Designing an antibody Fv against a Streptomyces barrel-like protein

The target is an allene oxide cyclase barrel-like domain-containing protein from Streptomyces.

Target sequence: MLRYLSVGKGFQLFAQEDGKTTLGDHFVFHDDLQDADGTVVGRDAGVCTLASDRSYQLNVTMELPGGCVTAQGFVENELGLLAVTGGTEIYRQVRGDVRIGKSGEEGLDVTLRITGVLAP

Starting Fv, with the heavy and light chains each numbered sequentially: VH: QVQLLQSGAELVRPGSSVKISCKASGYTFTSRFMHWVKQRPGQGLEWIGQIDPEDGDTHYNGNFRDKATLTADKSSSTAYMHLSSLTSEDSAVYFCARANSHFFALYYWGQGTLVTVSA VL: DIQMTQSPASLSVSVGETVTITCRASENVFLGLIWYQQKQGKSPQLLVYAYENRRDGVPSRFSGSGSGTQYSLKINSLQSEDFGSYYCQHSASYPSTFGAGTKLEIK

Predicted starting complex, target first:
């Protein structure tokens, strides 16, 4: 189980000009991932494609010590459970999920519940 | 416990410059963006720009790109805003404010620094 | 730039009344919509972020709502401490911008 505090570093919404629908709008983001000591140990980037006023499909790549992990899922209201879709390097055989939850008002808790991490 | 303590009020002459400080405590200074906001007397809020204290990266409101310069000192946990070529239009209260993690809402605000530009 | 049109500019109401302040964005700002309260002589205070999420410690009489380009802050059963100015802000793109503000006066 790997736990990080996700801290936003960039966010941009791309939406249709006339506002007739949110379906198909998207926003892009990138974050730092901090350990329990507040040290930046990784980063992530991704895209959210809006499905409704309150929901979106999330695709993210997490750059971690030793390699990358990719995940995706359907998210409502800031909280989500993402399926791990792949990895690189020591993570190339990983299986599991990523839980995103609130960490008070200071950030998002990102918890990777994964198996198959290889020795470096 | 998060605190942003700004430097004191400034009375300055037109054409001069001023540097406002914002000392952060109660959190890891480099972990969040610092924003700066202008409020002219009796008027609303105007976003000046932001800085990432970790690497010094900045984004400015275009109206302030030639007016404000944002810097940060990691060793003292202090953000700075330098305002140049001051005119009466620059007379305002200036706030530093720390963003949250992902929606960039300004959770914590300094007390404000009054800058008065007069002859 | 995204423009935030906030209304009304001012409002005089009595304690116990319910008010709604609106903010219209020139483009969709979805999760980037934020509300602040500023009492005279004080720094702004965050009330609501991501259009509907109250900051911890903000009374439940404050509620945010909206979608796309249209957003509202509702204050149920006004208290005497609720007077002041209210601002919306977007953080959906650079530059971030604020609405012009709503001055809430209690009579």
């Amino acid at each position: 189980m790997l736990r990080y505090l996700s801290v936003g570093k960039g966010f941009q919404l791309f939406a249709q000009e006339d506002g007739k629908t949110t379906l198909g709008d998207h926003f892009v983001f990138h974050d730092d991932l901090q350990d329990a000591d507040g040290t930046v140990v990784g980063r992530d980037a991704g895209v959210c494609t809006l499905a409704s006023d309150r929901s979106y499909q999330l695709n993210v790549t997490m750059e971690l010590p030793g390699g990358c992990v990719t995940a995706q899922g359907f998210v409502e209201n800031e909280l989500g459970l993402l399926a791990v879709t792949g990895g690189t390097e020591i993570y190339r055989q990983v299986r599991g999920d990523v839980r995103i939850g609130k960490s008070g008002e200071e950030g998002l808790d990102v918890t990777l519940r994964i198996t198959g991490v290889l020795a470096p | 416990q998060v605190q942003l303590l700004q430097s004191g009020a400034e009375l300055v002459r037109p054409g001069s410059s001023v540097k406002i400080s914002c000392k952060a405590s109660g959190y890891t200074f480099t972990s969040r963006f610092m924003h700066w906001v202008k409020q002219r007397p009796g008027q609303g809020l105007e976003w000046i720009g932001q800085i990432d204290p970790e690497d010094g990266d900045t984004h400015y409101n275009g109206n302030f790109r030639d007016k404000a310069t944002l810097t940060a000192d990691k060793s003292s946990s202090t953000a700075y805003m330098h305002l140049s070529s001051l005119t009466s239009e620059d007379s305002a209260v200036y706030f530093c404010a720390r963003a949250n993690s992902h929606f960039f809402a300004l959770y914590y605000w300094g007390q404000g620094t009054l800058v008065t530009v007069s002859a | 730039d995204i423009q935030m049109t906030q209304s009304p500019a001012s409002l005089s109401v009595s304690v116990g009344e319910t008010v709604t302040i609106t903010c219209r964005a020139s483009e969709n700002v979805f999760l980037g919509l934020i509300w602040y309260q500023q009492k005279q002589g004080k720094s702004p205070q965050l009330l609501v972020y991501a259009y509907e999420n109250r900051r911890d410690g903000v009374p439940s009489r404050f509620s945010g709502s909206g979608s796309g380009t249209q957003y509202s802050l509702k204050i149920n059963s006004l208290q005497s401490e609720d007077f002041g100015s209210y601002y919306c802000q977007h953080s959906a793109s650079y530059p971030s911008t604020f609405g012009a503000g709503t001055k809430l006066e209690i009579k």

Every structure and every verdict on binding here comes from computation, with nothing measured.

1. Problem: Heavy Tyr108, in CDR-H3, only grazes target Glu106. After Y108G, is the Fv predicted to bind more or less avidly? Solution: Apparently neither, so the starting design remains the current lead. Glycine makes no lasting contact, and the ring seems to have contributed little in this setting.

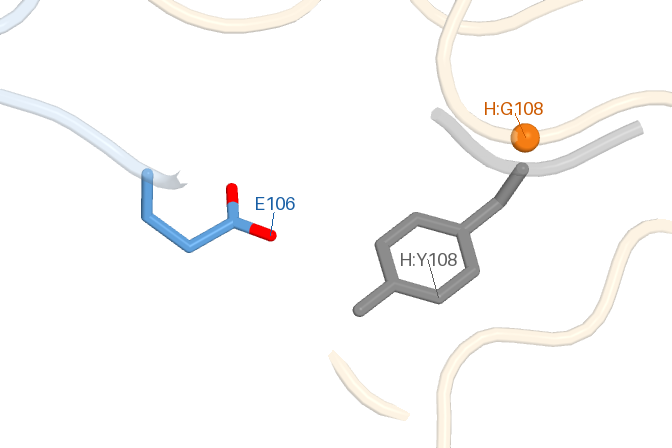
Heavy Y108G beside target Glu106, with the old side chain gray, the new residue orange and the target blue. In every panel, a dashed line is a polar contact in that particular model; the text follows the consensus of the predictions, so the two can differ.

2. Problem: Heavy Ser31, in CDR-H1, lightly touches target Val7 and Gln34. Suppose S31Y is introduced. What happens to binding? Solution: It is predicted to weaken, and the variant is dropped. No reliable pose emerges, so a lack of room for the ring is only a guess.

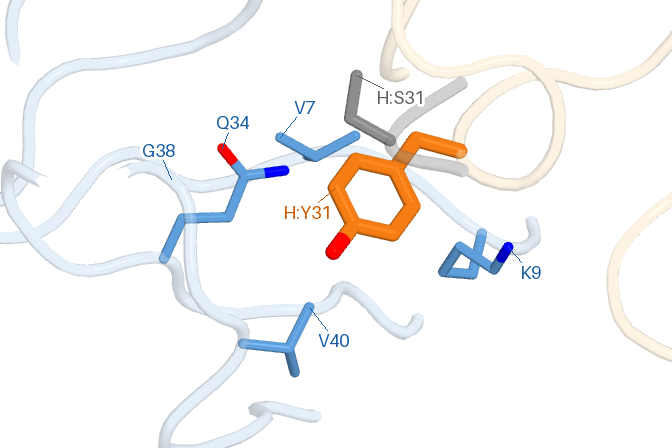
Heavy S31Y with target Val7, Lys9 and Gln34.

3. Problem: Heavy Phe103, in CDR-H3, rests against target Glu78. Is the F103N variant a worse predicted binder than the current lead? Solution: Yes, and phenylalanine stays. The variant cannot be placed with confidence, but a small amide plausibly fails to cover the surface that the ring does.

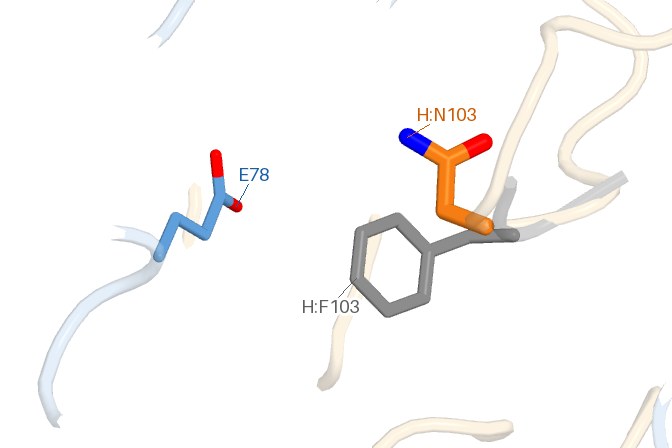
Heavy F103N with target Glu78.

4. Problem: Heavy Arg98, at the base of CDR-H3, forms a salt bridge with target Glu106. After R98N, does the Fv bind more or less avidly? Solution: Less avidly, by prediction, so arginine stays. The new pose is uncertain. Asparagine is short and neutral, which makes loss of the charge pair the likely cost.

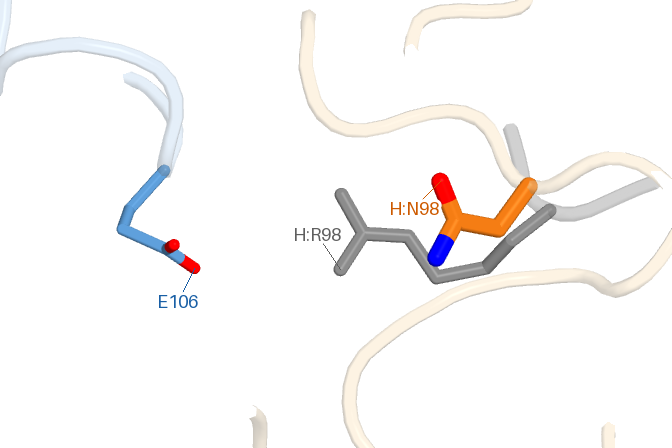
Heavy R98N with target Glu106.

5. Problem: Light Ala92, in CDR-L3, lies against target Leu13, and their backbones share a hydrogen bond. What would A92Y do to binding? Solution: Predicted binding weakens, and alanine is retained. No dependable pose shows why, though a bulky ring may keep the two backbones from meeting.

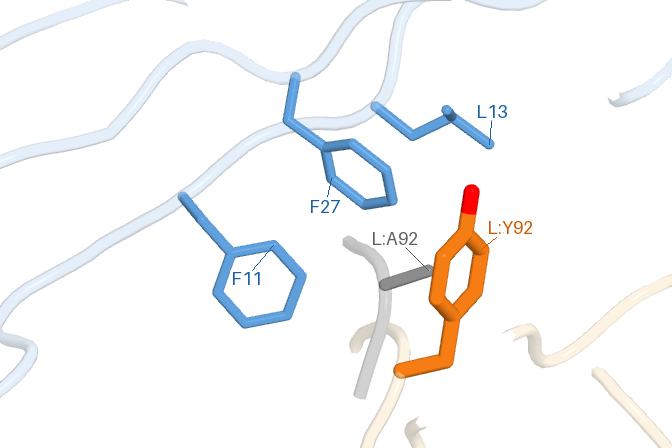
Light A92Y with target Phe11, Leu13 and Phe27.

6. Problem: Heavy Arg32, in CDR-H1, contacts target Val7 and holds target Glu106 by a salt bridge and a hydrogen bond to its backbone. Heavy Phe103 rests on target Glu78. Is a variant with both R32Y and F103Y a worse predicted binder than the current lead? Solution: No, it is predicted to bind far better, and both substitutions carry forward. Heavy Tyr32 packs against target Val7 and Glu106, hydrogen bonding to the glutamate's side chain and backbone, while heavy Tyr103 hydrogen bonds to target Glu78. Heavy Ser31 gains a hydrogen bond to target Gln34 and heavy His102 reaches target Gly107, though light Arg55 loses its packing against target Glu105. Tyrosine may suit these glutamates by offering both a flat surface and a hydrogen bond donor, but this variant alone cannot divide the credit.

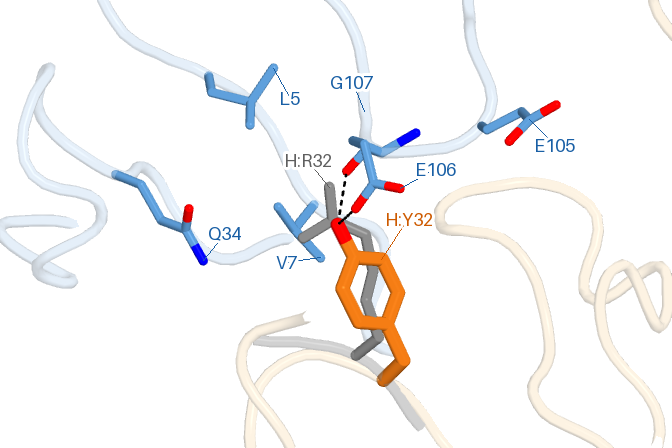
Heavy R32Y with target Val7, Gln34, Glu106 and Gly107.

7. Problem: Light Phe30, in CDR-L1, lies against target Leu50 and Asp53. After F30L, does the Fv bind more or less avidly? Solution: More avidly, the prediction says, and this becomes the current lead. Leucine settles against target Leu13 and Thr22 instead. A smaller, branched hydrophobe may fit that patch better than the ring fits beside an aspartate.

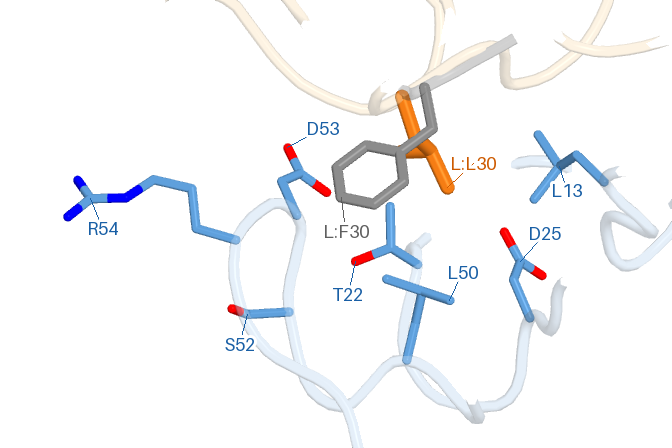
Light F30L with target Leu13, Thr22, Leu50 and Asp53.

8. Problem: Heavy Tyr107, in CDR-H3, leans on target Glu105, and light Ser93, in CDR-L3, brushes target Gln12. Suppose heavy Y107D and light S93D arrive together. What happens to binding? Solution: It is predicted to weaken greatly, and neither is kept. There is no trustworthy pose. Repulsion between heavy Asp107 and target Glu105 is plausible, but either substitution could be responsible.

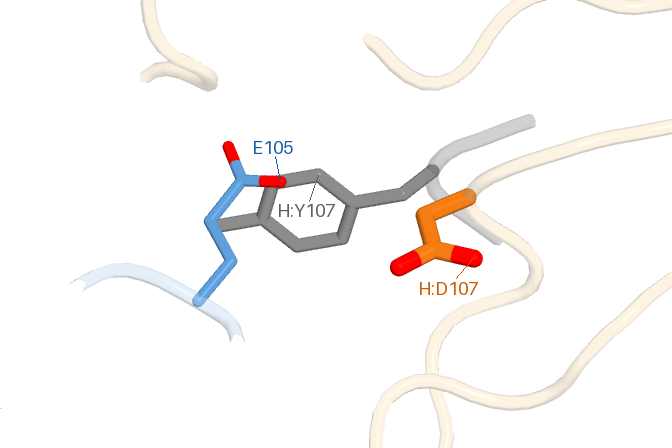
Heavy Y107D with target Glu105.

9. Problem: Light Val29, in CDR-L1, only just reaches target Leu13. Is the V29I variant a worse predicted binder than the current lead? Solution: Yes, so valine stays. Isoleucine holds no steady contact, and CDR-H3 contacts shift. Heavy Asn100 gains hydrogen bonds to target Ser103 and Gly104, heavy Ser101 bonds to target Gly8 through its side chain instead of its backbone, and heavy Phe104 leaves target Gly8 and Gly10. The added bulk may act indirectly, altering how the Fv sits.

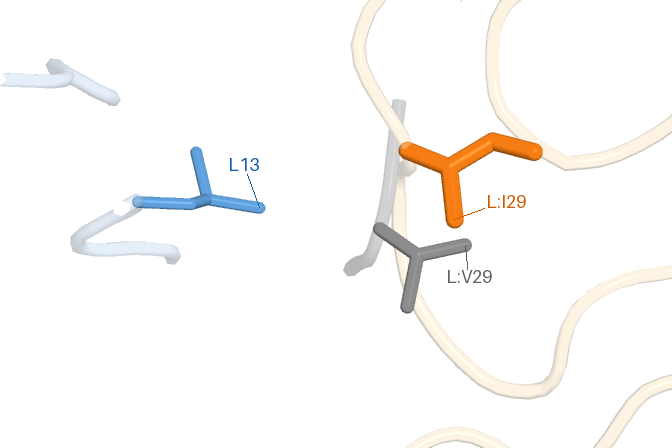
Light V29I with target Leu13.

10. Problem: Heavy Tyr107 packs against target Glu105. After Y107S, does the Fv bind more or less avidly? Solution: More avidly, as modelled, and the variant becomes the current lead. Serine scarcely touches the glutamate, while heavy Ser101 gains a hydrogen bond to the backbone of target Gly8 and stops packing against target Val7. A small neutral residue may let CDR-H3 settle more comfortably.

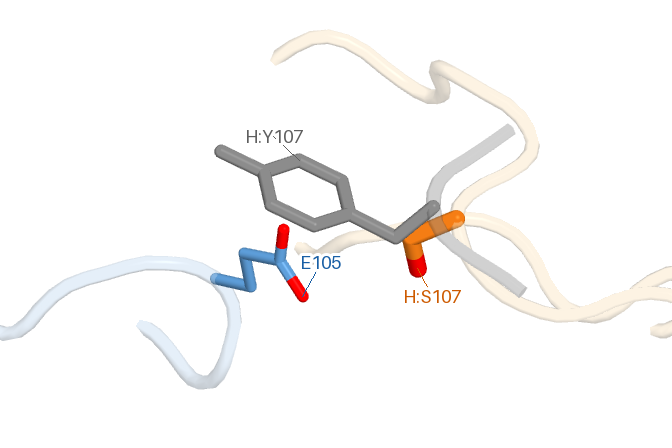
Heavy Y107S with target Glu105.

11. Problem: Light Asn53, in CDR-L2, hydrogen bonds to target Arg54 and Glu78. What would N53S do to binding? Solution: Little change is predicted, and the current lead stands. Serine keeps only a glancing contact with target Glu78. The lost bonds may be worth little because water can replace them.

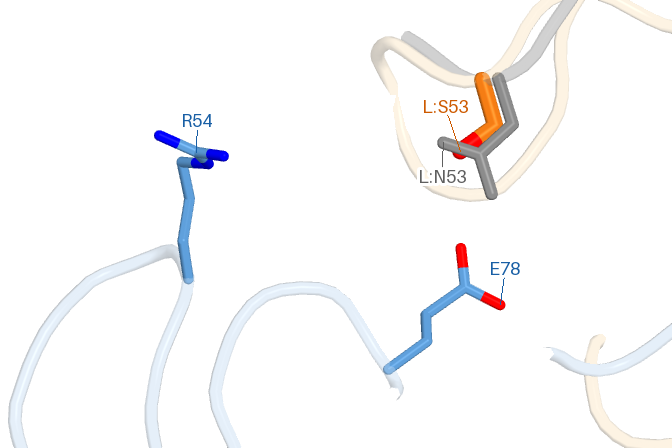
Light N53S with target Arg54 and Glu78.

12. Problem: Heavy Asn100, in CDR-H3, rests on target Glu105, while light Gly32, in CDR-L1, has no persistent target contact. With heavy N100T and light G32R, is the Fv a worse predicted binder than the current lead? Solution: Yes, far worse, and both are discarded. Threonine still meets target Glu105, and arginine lies against target Phe11. Some contacts form elsewhere, but light Asn28, Leu30 and Glu52 lose their packing against target Ala15, Thr22 and Arg54, respectively. A long charged side chain may displace the light loops, although neither substitution is tested alone.

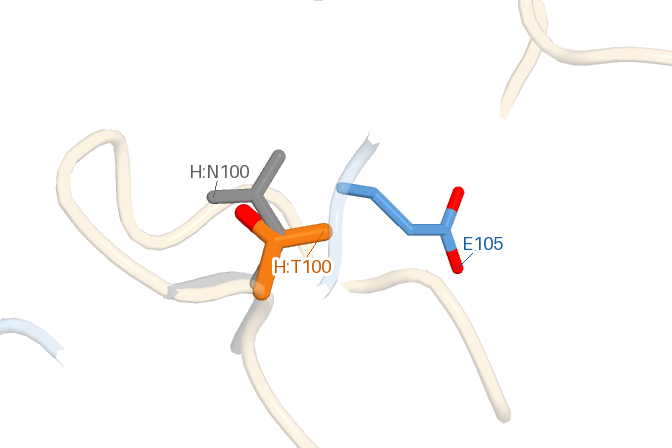
Heavy N100T with target Glu105.

13. Problem: Heavy Tyr103 packs against target Glu78 and hydrogen bonds to it. After the reversion Y103F, does the Fv bind more or less avidly? Solution: Apparently neither; predicted binding is about the same, and tyrosine stays. Phenylalanine keeps the packing without the bond. The hydroxyl thus looks dispensable, which suggests that heavy R32Y supplies most of the gain in variant 6.

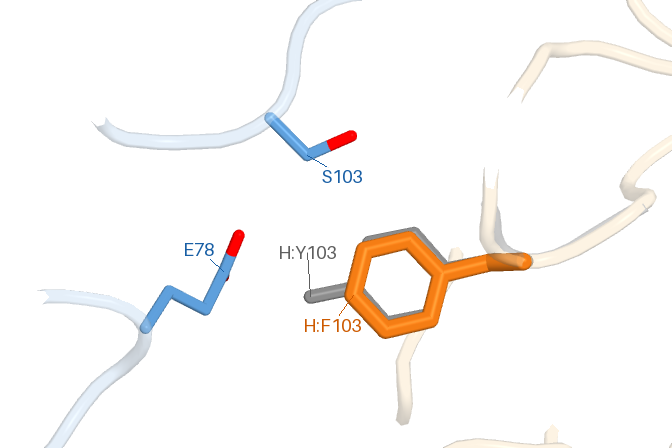
Heavy Y103F with target Glu78 and Ser103.

14. Problem: Heavy Ser107 hardly touches target Glu105. Suppose S107L is introduced. What happens to binding? Solution: It is expected to weaken, so serine stays. Leucine packs against that glutamate, which loses its backbone hydrogen bond with heavy Ser101 and its salt bridge with light Arg55, and now lies near the like-charged light Asp56. Light Tyr49 gains a hydrogen bond to target Lys102. Since leucine and tyrosine both trail serine, bulk here probably disrupts better interactions nearby.

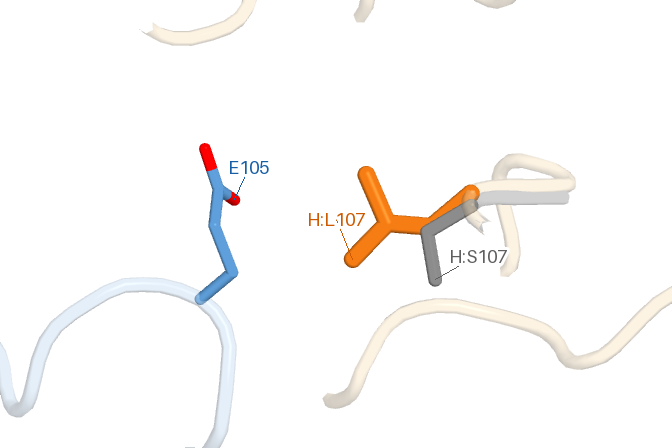
Heavy S107L with target Glu105.

15. Problem: Heavy Phe33, in CDR-H1, lies against target Lys9. Is the F33E variant a worse predicted binder than the current lead? Solution: Yes, and it is set aside. Glutamate only skims the lysine and forms no salt bridge, though the backbone of heavy Ser31 gains a hydrogen bond to it. With heavy Asp52 and Glu54 already pairing with its charge, the lysine probably profits more from a ring along its hydrocarbon stem.

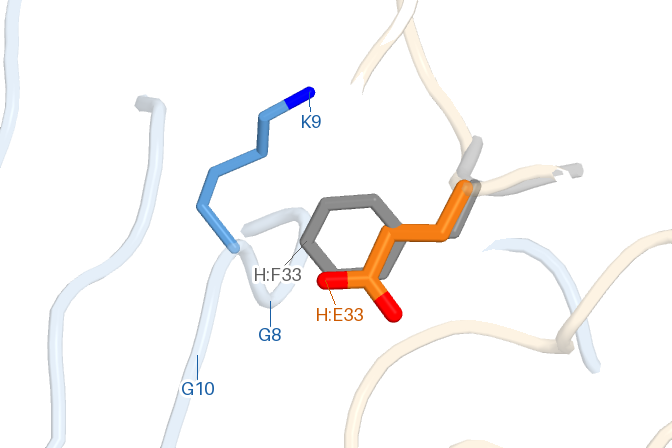
Heavy F33E with target Gly8, Lys9 and Gly10.

16. Problem: Light Val29 has marginal contact with target Leu13. After V29Y, does the Fv bind more or less avidly? Solution: Less avidly, by computation, and valine remains. Tyrosine's contact is just as marginal. Light Leu30, Leu31 and Gly66 gain contacts, but light Asn28 lets go of target Ala15 and Asp25, and heavy Phe104 leaves target Gly10. Both larger replacements fare worse, suggesting that valine helps shape CDR-L1.

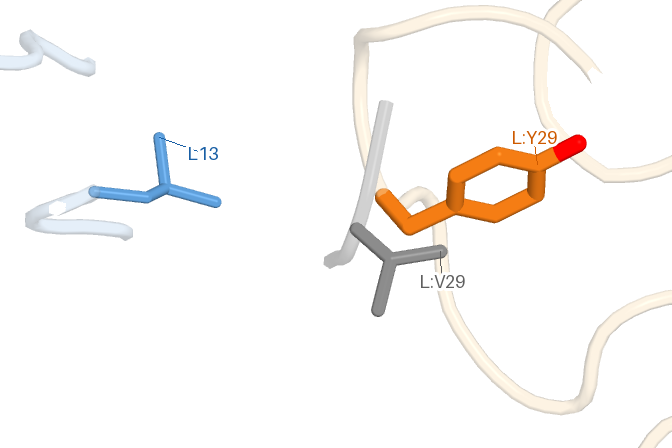
Light V29Y with target Leu13.

17. Problem: In CDR-H3, heavy Asn100 rests on target Glu105, while heavy Ser101 hydrogen bonds to the backbones of target Gly8 and Glu105 and packs against target Glu106. What would N100V with S101D do to binding? Solution: It is predicted to weaken, and neither is kept. Valine preserves the packing, but aspartate loses serine's contacts and sits near target Glu78, which loses its hydrogen bond with heavy Tyr103. Other contacts shift as well. Charge repulsion and the lost backbone bonds are likely costs, though valine's share is unknown.

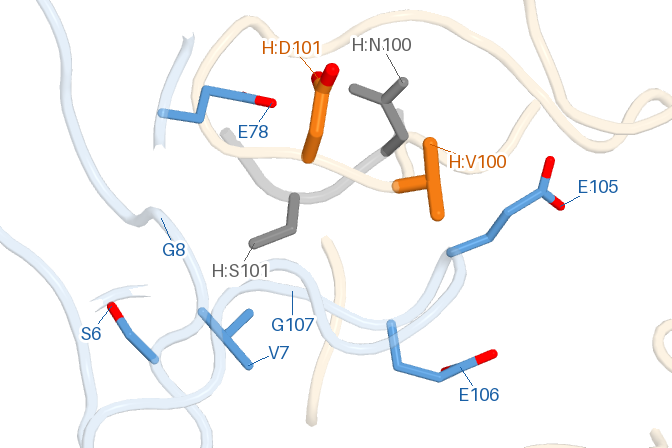
Heavy N100V and S101D with target Gly8, Glu78, Glu105 and Glu106.

The best design is variant 10, which carries heavy R32Y, F103Y and Y107S with light F30L. It has a confidently modelled interface and is predicted to bind far better than the start.

Final sequence: VH: QVQLLQSGAELVRPGSSVKISCKASGYTFTSYFMHWVKQRPGQGLEWIGQIDPEDGDTHYNGNFRDKATLTADKSSSTAYMHLSSLTSEDSAVYFCARANSHYFALSYWGQGTLVTVSA VL: DIQMTQSPASLSVSVGETVTITCRASENVLLGLIWYQQKQGKSPQLLVYAYENRRDGVPSRFSGSGSGTQYSLKINSLQSEDFGSYYCQHSASYPSTFGAGTKLEIK

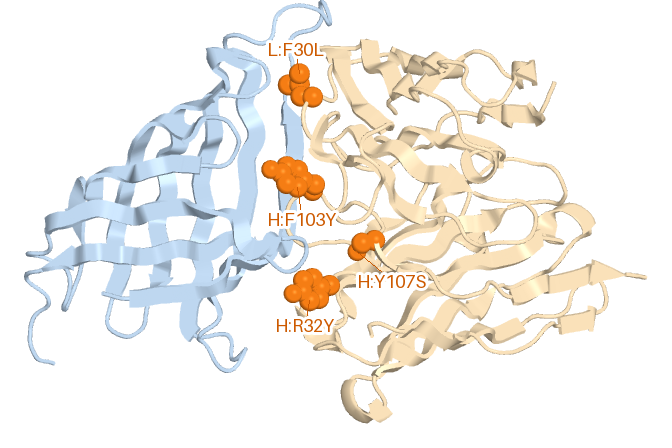
The whole final complex, with the target pale blue, the binder pale orange and the side chains that differ from the start as orange spheres.

What, then, does this target want? The predictions favor a heavy chain that grips the target strand from Ser6 to Phe11 and the acidic loop bearing Glu105 and Glu106. They favor tyrosine at heavy 32 and arginine at heavy 98 for target Glu106, a ring at heavy 33 against target Lys9, and either phenylalanine or tyrosine at heavy 103 against target Glu78. Heavy Ser101, His102 and Phe104 line the strand in the model, and a small neutral residue at heavy 107 appears to leave target Glu105 free to meet heavy Ser101 and light Arg55.

On the light chain, the predictions favor modest hydrophobic side chains around target Leu13, namely light Val29, Leu30 and Ala92. They disfavor added bulk at light 29 and 92 and at heavy 31 and 107, and the exchange of the rings at heavy 33 and 103 for smaller polar groups. Acids at heavy 101, heavy 107 or light 93 and arginine at light 32 also look risky, although each appears only alongside a second substitution.